A pocket lined with aromatic and aliphatic side chains and rimmed by partly charged loops poses a mixed chemical problem: a binder has to cover nonpolar surface while accommodating the polar groups around it. Such a site on FK506-binding protein 1B from Eurotiomycetes was the target of a series of variants of a 124-residue nanobody (VHH).

Target sequence: MNPPQGVTKTILRPGNGRDSPHTGDTVIIDYTGYLYDDTRGENEYFMGTQFDTSQGRGPLKTEIGVGKVILGWDKGVQQMTLGEKAILTISSDNGYGKRGFPGLIPPDSGLVLYVCSPAG

Starting nanobody: DVQLVESGGGLVQPGGSLRLSCAASGRISRLKLMGWFRQAPGKEREFIGAIDPASGKTYYAVSEKGRFTISRDNSKNTLYLQMNSLRPEDTAVYYCAAVESLFYSFDINDYQYWGQGTLVTVSS

A model of the two together, with the target as the first chain:
């Protein structure tokens, strides 16, 4: 089973409900990324093999909404509010598509991102 | 930023060996992957393999036949490509590349930083 088309957000811990990033804002995000794996089931958020994490390297700092990151990240993070912890489930065409990412992401992979926006 | 400088290219006879080096400098502690690519004349850039500096885990292209080995010297921040049993088909410009996050959008194989390349010519 493939992930839903686009980006689906599942809130694990609500944010403040009002302060979302605007296009061009710099965000600072802790994350762990997994390949989508339908055998893991909804209770495990379809989290398959982990391919990356910000733990140990520090959070990712980037402009949002301007195409500097993959589409699923741009779309999903802009829906988050300050302090939110969420799962972003990303279809392959909102990730790396048919190309994948050499070394880690196979072609046509869905992604599951555990994302935490630091308070502050 | 991250700066990558390849060295060790040159002329080598078929069947020979060569070790390429890539010196990395700048903000390298955050790198997720460092890797090697090559581009033969008239061809697209081709992934050879990569290493995760934190874990030491290596990844090779499916087409790789075991003649090339990637390693890294953490004390010198240097990535190596050991190439054995070289053939004329291995003639190419070899590139070192790196990425600090897989999520950045780039138009060439999704790696973020690139060296200028080093030419390897395999010929009699």

All structures and changes in binding were computed, and none was checked by experiment. Residues were numbered sequentially along each chain, not by an antibody convention. Each candidate was built on, and compared with, the best design up to that point, termed the baseline.

## Candidate 1: L33W+Y111M

Binder Leu33 (CDR1) lay against target Phe101 and Leu104, while binder Tyr111 (CDR3) touched target Phe101 and Pro102 and hydrogen-bonded to the proline's backbone. The predicted consequence of L33W+Y111M was preserved binding, and the baseline was kept. Trp33 reached only target Phe101, and Met111 had no stable partner, suggesting that the tyrosine's contacts were dispensable or compensated.

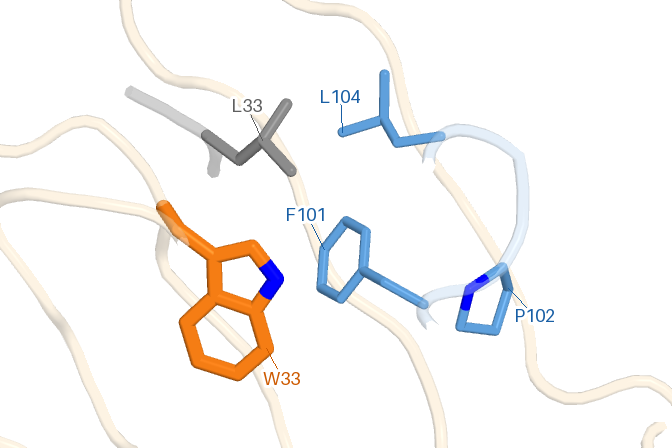
L33W near target Phe101, Pro102 and Leu104, with the old side chain gray, the new one orange and target residues blue. These views use one predicted model apiece and draw its polar contacts as dashes; a bond that most other predictions lack is treated as absent in the text.

## Candidate 2: Y59L

Binder Tyr59 (CDR2) rested on target Gly103 and Leu104. Our calculations indicated that Y59L was neutral toward complex formation, and it was not adopted. Leucine covered the same residues, so a smaller nonpolar group apparently sufficed.

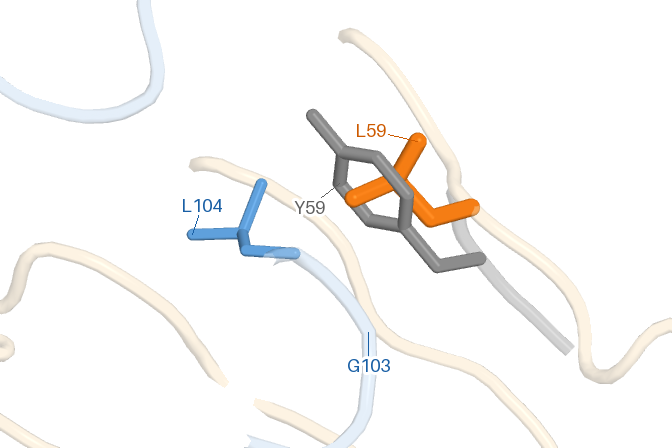
Y59L beside target Gly103 and Leu104.

## Candidate 3: V99Q

Binder Val99 (CDR3) contacted target Phe101. With V99Q in place, the binder was predicted to underperform the baseline, and valine stayed. No reliable pose emerged, although a longer, polar side chain might plausibly have fitted poorly beside the aromatic ring.

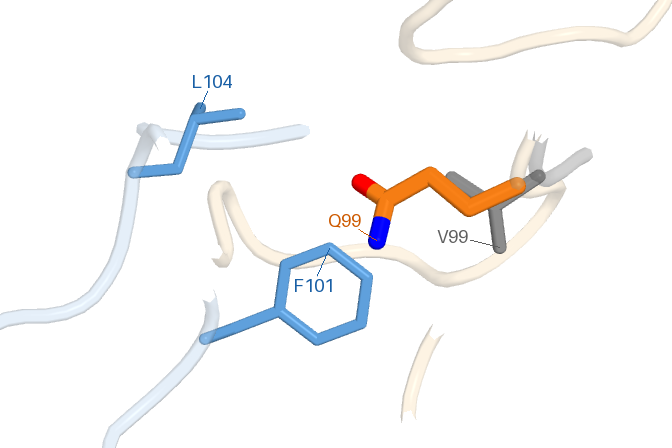
V99Q overlaid on the earlier design's pose, with target Phe101 and Leu104.

## Candidate 4: K32I

Binder Lys32 (CDR1) hydrogen-bonded to the backbone of target Phe51 and lay against target Asp52 and the like-charged Arg57. The computed consequence of K32I was weakened binding, so lysine was retained. The variant could not be placed with confidence. Removing the amine may have cost more than was gained by relieving repulsion from the arginine.

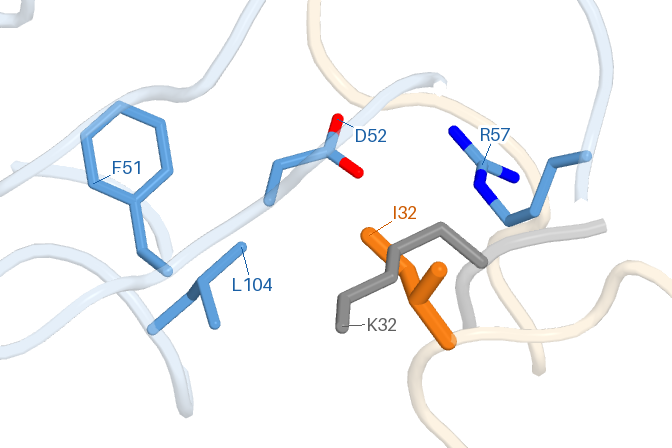
K32I with target Phe51, Asp52, Arg57 and Leu104.

## Candidate 5: L102F

Binder Leu102 (CDR3) sat among target Phe51, Phe101, Leu104 and Ile105, its backbone hydrogen-bonded to target Tyr96. Our calculations indicated that L102F disfavored complex formation, and it was set aside. The binding geometry was uncertain, but a rigid ring may have been too bulky for this hydrophobic recess.

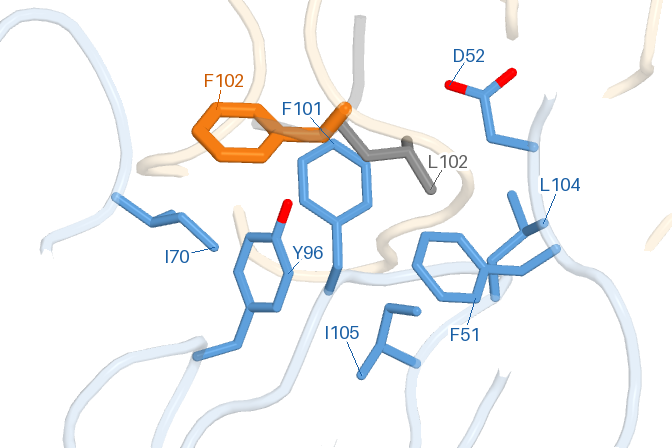
L102F overlaid on the earlier design's pose, among target Phe51, Tyr96, Phe101, Leu104 and Ile105.

## Candidate 6: F103W+Y111M

Binder Phe103 (CDR3) occupied the pocket formed by target Tyr31, Phe51, Ile70, Trp73 and Leu113, while binder Tyr111 touched target Phe101 and Pro102. With F103W+Y111M in place, the modelled binder matched the baseline, which stood. Trp103 kept the pocket contacts and also reached target Gly33 and Leu111, whereas Met111 again found no lasting contact. The pocket seemed to admit a larger ring, though the pair brought no net benefit.

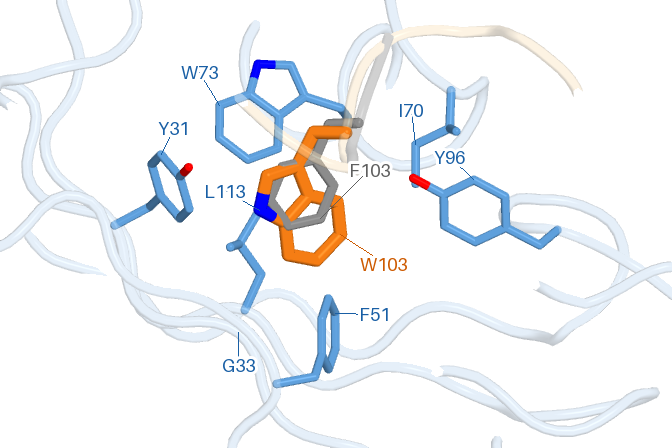
F103W among target Tyr31, Gly33, Phe51, Ile70, Trp73 and Leu113.

## Candidate 7: L102M

This mutation replaced the CDR3 leucine lodged between target Phe51 and the target loop carrying Phe101, Leu104 and Ile105. The predicted consequence of L102M was greatly strengthened binding, and the candidate became the baseline.

Met102 exchanged contact with target Ile105 for contact with Asp52, and binder Phe47 and Tyr59 now touched target Phe101. A backbone hydrogen bond from Met102 to target Asp52 also formed, but leucine had made this bond in candidates 1 and 2 without a gain. More probably, the flexible, unbranched methionine fitted the recess better than leucine or phenylalanine.

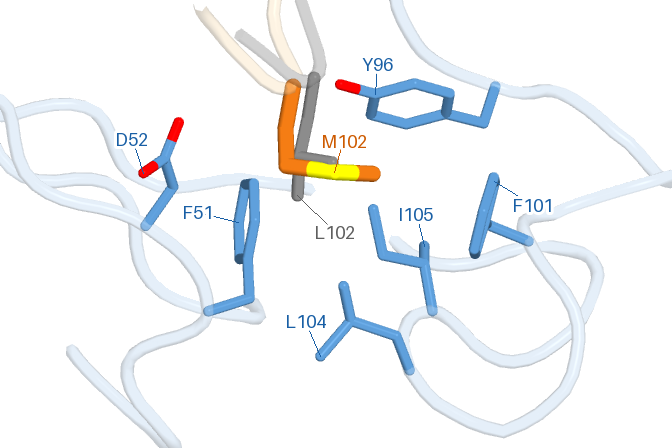
L102M with target Phe51, Asp52, Tyr96, Phe101, Leu104 and Ile105.

## Candidate 8: S105L

Binder Ser105 (CDR3) touched target Val69 and shared a backbone hydrogen bond with target Lys68. Our calculations indicated that S105L favored complex formation, and it joined L102M in the baseline. Leu105 left those partners for target Phe101, while binder Tyr104 and Phe106 engaged target Val69, and Tyr104 hydrogen-bonded to target Thr62. The gain probably reflected a rearranged loop that covered nonpolar surface on both sides of the pocket.

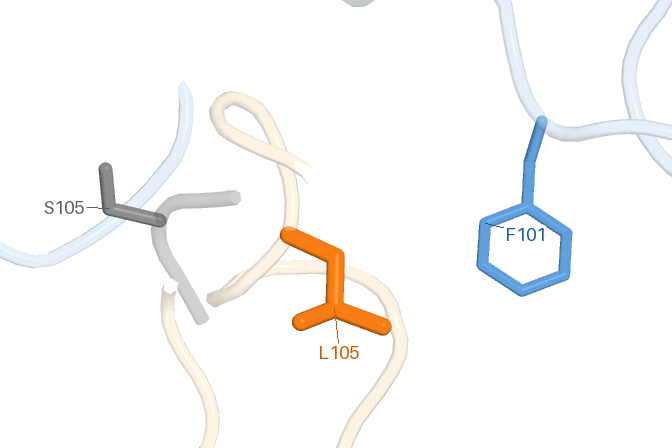
S105L beside target Phe101, with the old binder overlaid on the new pose.

## Candidate 9: F103L+Y111F

In the baseline's CDR3, Phe103 contacted target Tyr31, Phe51, Val69, Ile70, Trp73 and Leu113, and Tyr111 only grazed target Phe101. With F103L+Y111F in place, the binder was predicted to outperform the baseline, and both mutations were carried forward.

Leu103 kept the backbone hydrogen bond with target Ile70 but no longer reached Phe51 or Leu113 in the pocket. Phe111 made no persistent contact, and binder Phe106 gained target Lys68. These contacts did not readily explain the improvement, and neither mutation could be credited alone.

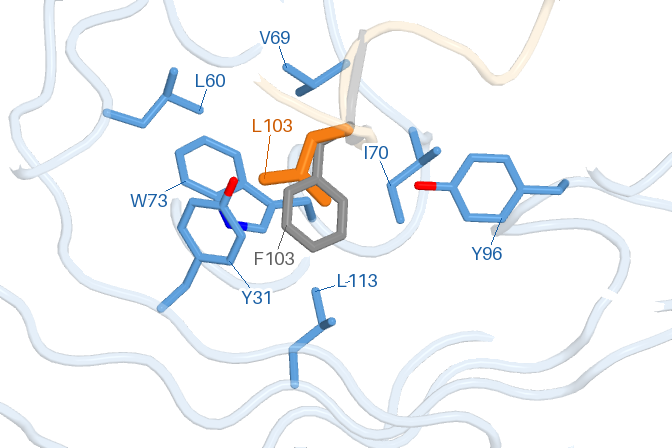
F103L among target Tyr31, Val69, Ile70, Trp73 and Leu113.

## Candidate 10: E100A

Binder Glu100 (CDR3) hydrogen-bonded to target Arg57 through its backbone. The computed consequence of E100A was preserved binding, leaving the baseline unchanged. Alanine made the same bond, which suggested that the carboxylate contributed little.

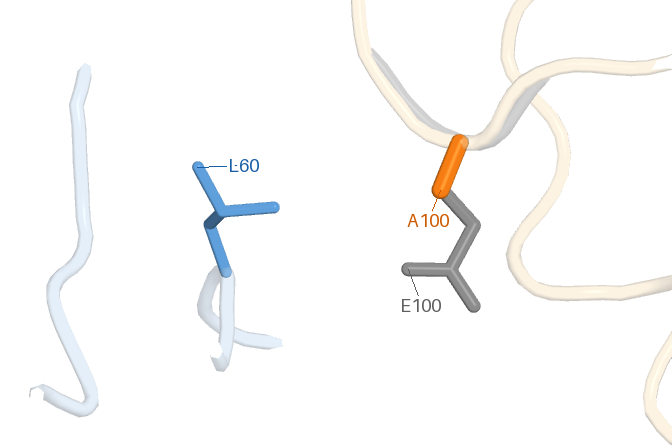
E100A near target Leu60.

## Candidate 11: S29G+D107N

Binder Ser29 (CDR1) and Asp107 (CDR3) only brushed target Arg57 and Arg99, respectively. Our calculations indicated that S29G+D107N was neutral toward complex formation, and neither mutation was kept. Both new residues remained peripheral, which probably explained the tolerance. The hydrogen bonds from binder Lys32 to target Phe51 and from binder Leu105 to target Arg99 disappeared without evident cost.

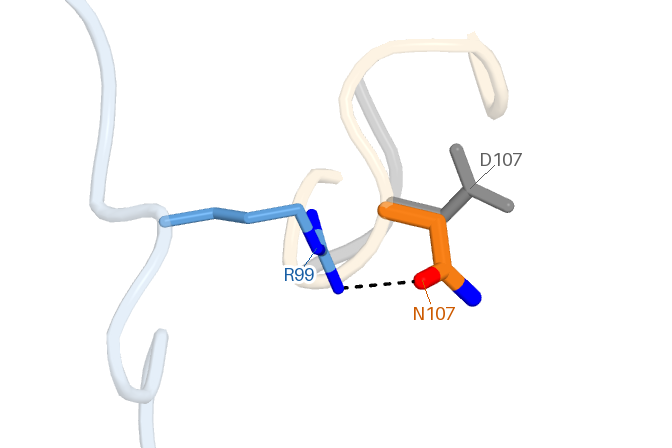
D107N beside target Arg99.

## Candidate 12: Y59W+E100Y

Binder Tyr59 (CDR2) covered target Phe101, Gly103 and Leu104, and the backbone of binder Glu100 (CDR3) bonded to target Arg57. With Y59W+E100Y in place, the modelled binder underperformed the baseline, and the pair was dropped. Tyr100 kept the backbone bond, but Trp59 lost target Phe101 and binder Lys32 lost its hydrogen bond. Added bulk at either position may have shifted the interface.

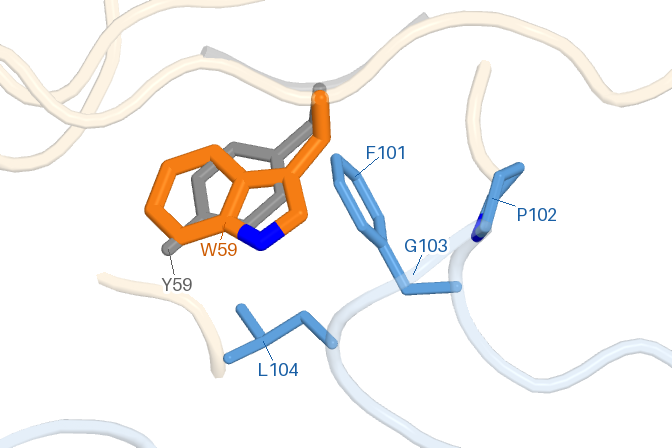
Y59W against target Phe101, Pro102, Gly103 and Leu104.

## Candidate 13: K32W+S101Q

In this baseline, Lys32 (CDR1) formed a salt bridge with target Asp52 besides contacting target Phe51 and Arg57. Binder Ser101 (CDR3) hydrogen-bonded to target Tyr31 and Asp52 and touched target Leu60. The predicted consequence of K32W+S101Q was severely weakened binding, and the baseline stood. No dependable pose was obtained. Either larger side chain could have disrupted the polar network around Asp52.

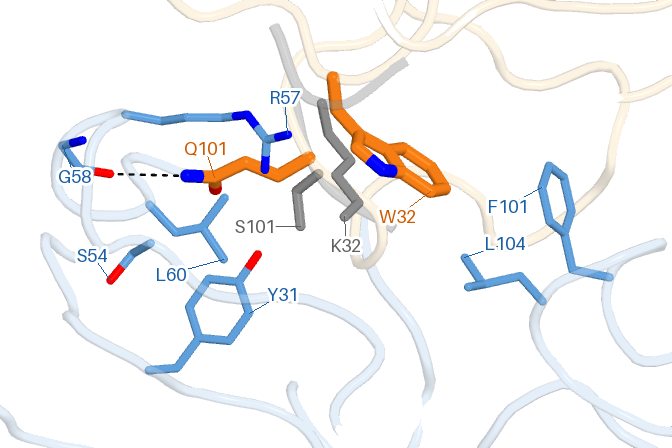
K32W+S101Q with target Tyr31, Ser54, Arg57, Gly58 and Leu60.

## Candidate 14: M102I+I108L

In CDR3, Met102 contacted target Phe51, Asp52, Phe101 and Leu104, and Ile108 rested on target Phe101 and Pro102. Our calculations indicated that M102I+I108L disfavored complex formation, so it was not retained. Ile102 packed against target Tyr96 in place of Phe101, while Leu108 kept the earlier contacts and added target Arg99. A poorer fit of the branched isoleucine would agree with candidate 7, although the two mutations were not separated.

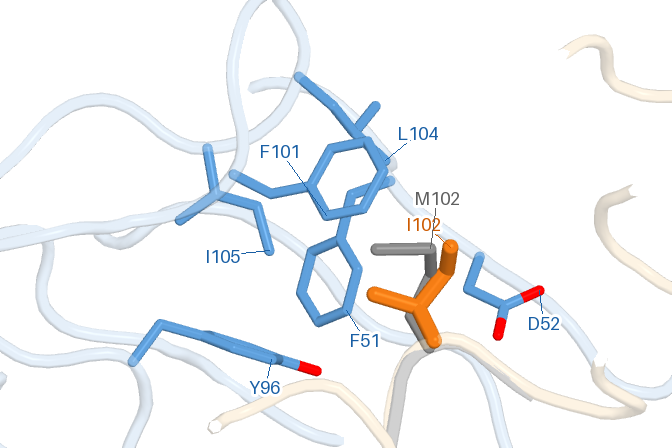
M102I among target Phe51, Asp52, Tyr96, Phe101 and Leu104.

## Candidate 15: L105R

Binder Leu105 (CDR3) lay against target Phe101, its backbone hydrogen-bonded to target Arg99. With L105R in place, the binder was predicted to fall far below the baseline, and leucine stayed.

Arg105 turned to target Lys68, Val69 and Ile70, resembling the earlier serine arrangement. Binder Leu103 shifted from target Val69 and Ile70 toward Leu60 and Leu113, and binder Tyr104 lost its bond to target Thr62. The loss of nonpolar packing on Phe101 and this rearrangement apparently outweighed a new salt bridge between binder Asp107 and target Arg99.

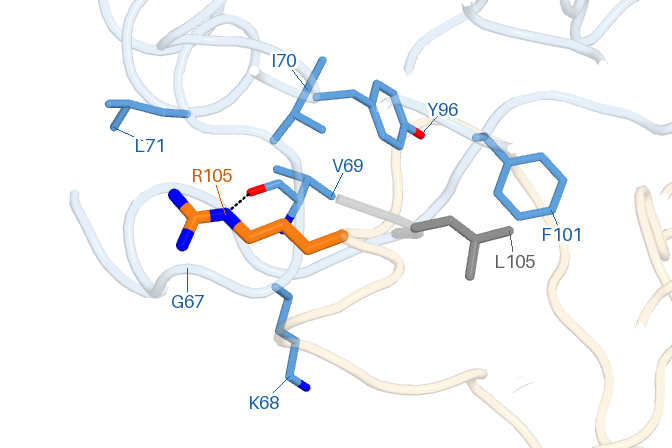
L105R with target Lys68, Val69, Ile70 and Phe101.

## Candidate 16: R30K

Binder Arg30 (CDR1) hydrogen-bonded through its backbone to target Arg57 and through its side chain to the backbone of target Pro59. The computed consequence of R30K was preserved binding, and the baseline was kept. Lysine retained only the bond to Arg57, implying that the Pro59 interaction mattered little.

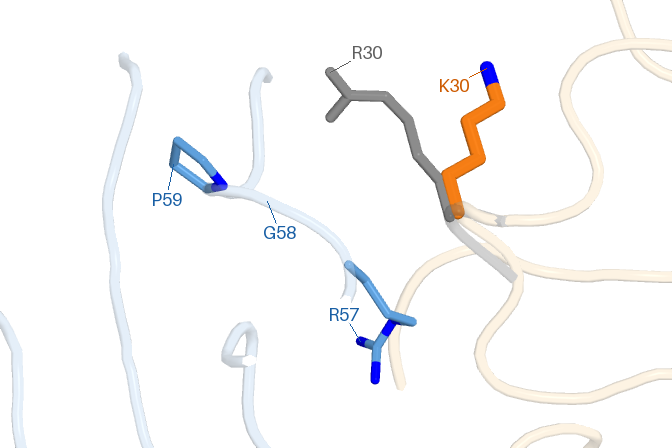
R30K near target Arg57, Gly58 and Pro59.

## Candidate 17: R30E+L103V

Binder Arg30 (CDR1) bonded to target Arg57 and Pro59, while binder Leu103 (CDR3) touched target Tyr31, Val69, Ile70 and Trp73. Our calculations indicated that R30E+L103V was neutral toward complex formation, and it was not adopted. Glu30 kept the backbone bond to target Arg57, and Val103 kept that to target Ile70 while packing only against Val69 and Trp73. These conserved main-chain bonds may explain why a charge reversal and a smaller pocket residue were tolerated together.

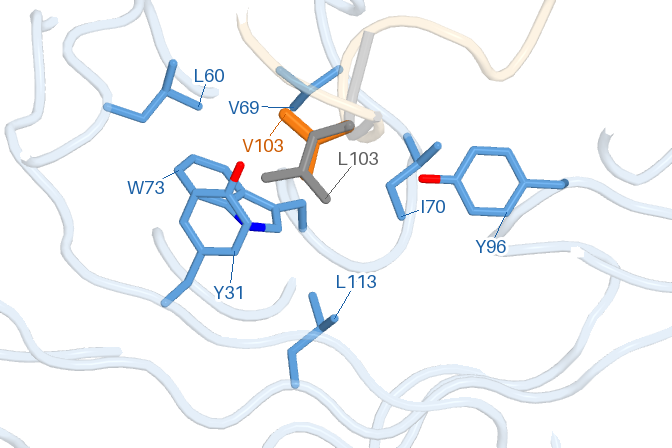
L103V among target Tyr31, Val69, Ile70 and Trp73.

## Candidate 18: K32Y

Binder Lys32 (CDR1) paired with target Asp52, lay against target Arg57 and hydrogen-bonded to the backbone of target Phe51. With K32Y in place, the modelled binder underperformed the baseline, so lysine remained. Tyrosine reproduced the packing and the hydrogen bond but could not form the salt bridge. Together with the isoleucine and tryptophan variants, this suggested a preference for a slender, positively charged side chain.

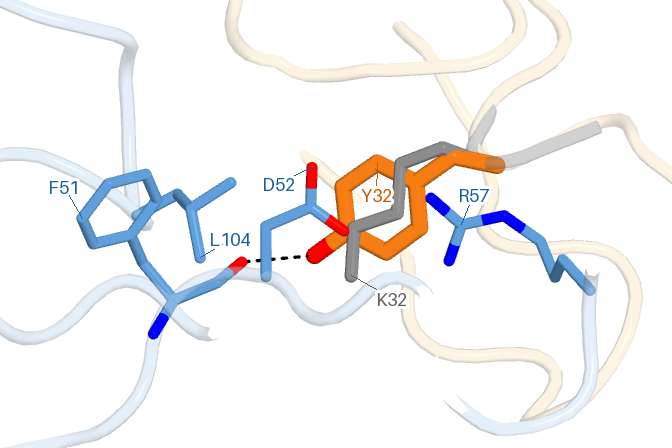
K32Y with target Phe51, Asp52, Arg57 and Leu104.

## The final design and the site's preferences

The best design was candidate 9, carrying L102M+F103L+S105L+Y111F. It was predicted to bind far better than the starting nanobody, and its interface was modelled with confidence.

Final nanobody: DVQLVESGGGLVQPGGSLRLSCAASGRISRLKLMGWFRQAPGKEREFIGAIDPASGKTYYAVSEKGRFTISRDNSKNTLYLQMNSLRPEDTAVYYCAAVESMLYLFDINDFQYWGQGTLVTVSS

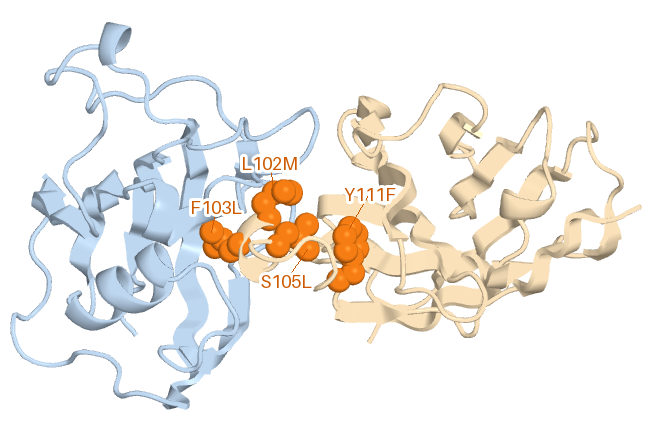
The final complex, with the target pale blue, the binder pale orange and the side chains that differ from the start shown as orange spheres.

The predictions favored an interface carried by binder residues 101 to 106 of CDR3, supported by Lys32 of CDR1. The clearest preferences were for flexible methionine at position 102, leucine at 105 against target Phe101, and lysine at 32 beside target Asp52, where binder Ser101 also hydrogen-bonded. Position 103 accepted nonpolar residues of several sizes, always tested alongside another mutation and always keeping the backbone bond with target Ile70. Binder Leu33, Phe47, Tyr59 and Ile108 completed the cover over target Phe101, whereas positions 29, 30, 107 and 111 appeared permissive and position 100 tolerated alanine.

The predictions disfavored phenylalanine at binder position 102, arginine at 105, glutamine at 99 and the uncharged replacements tried at 32. On the weaker evidence of paired mutations, they also argued against M102I+I108L and against added bulk at positions 59, 100 and 101.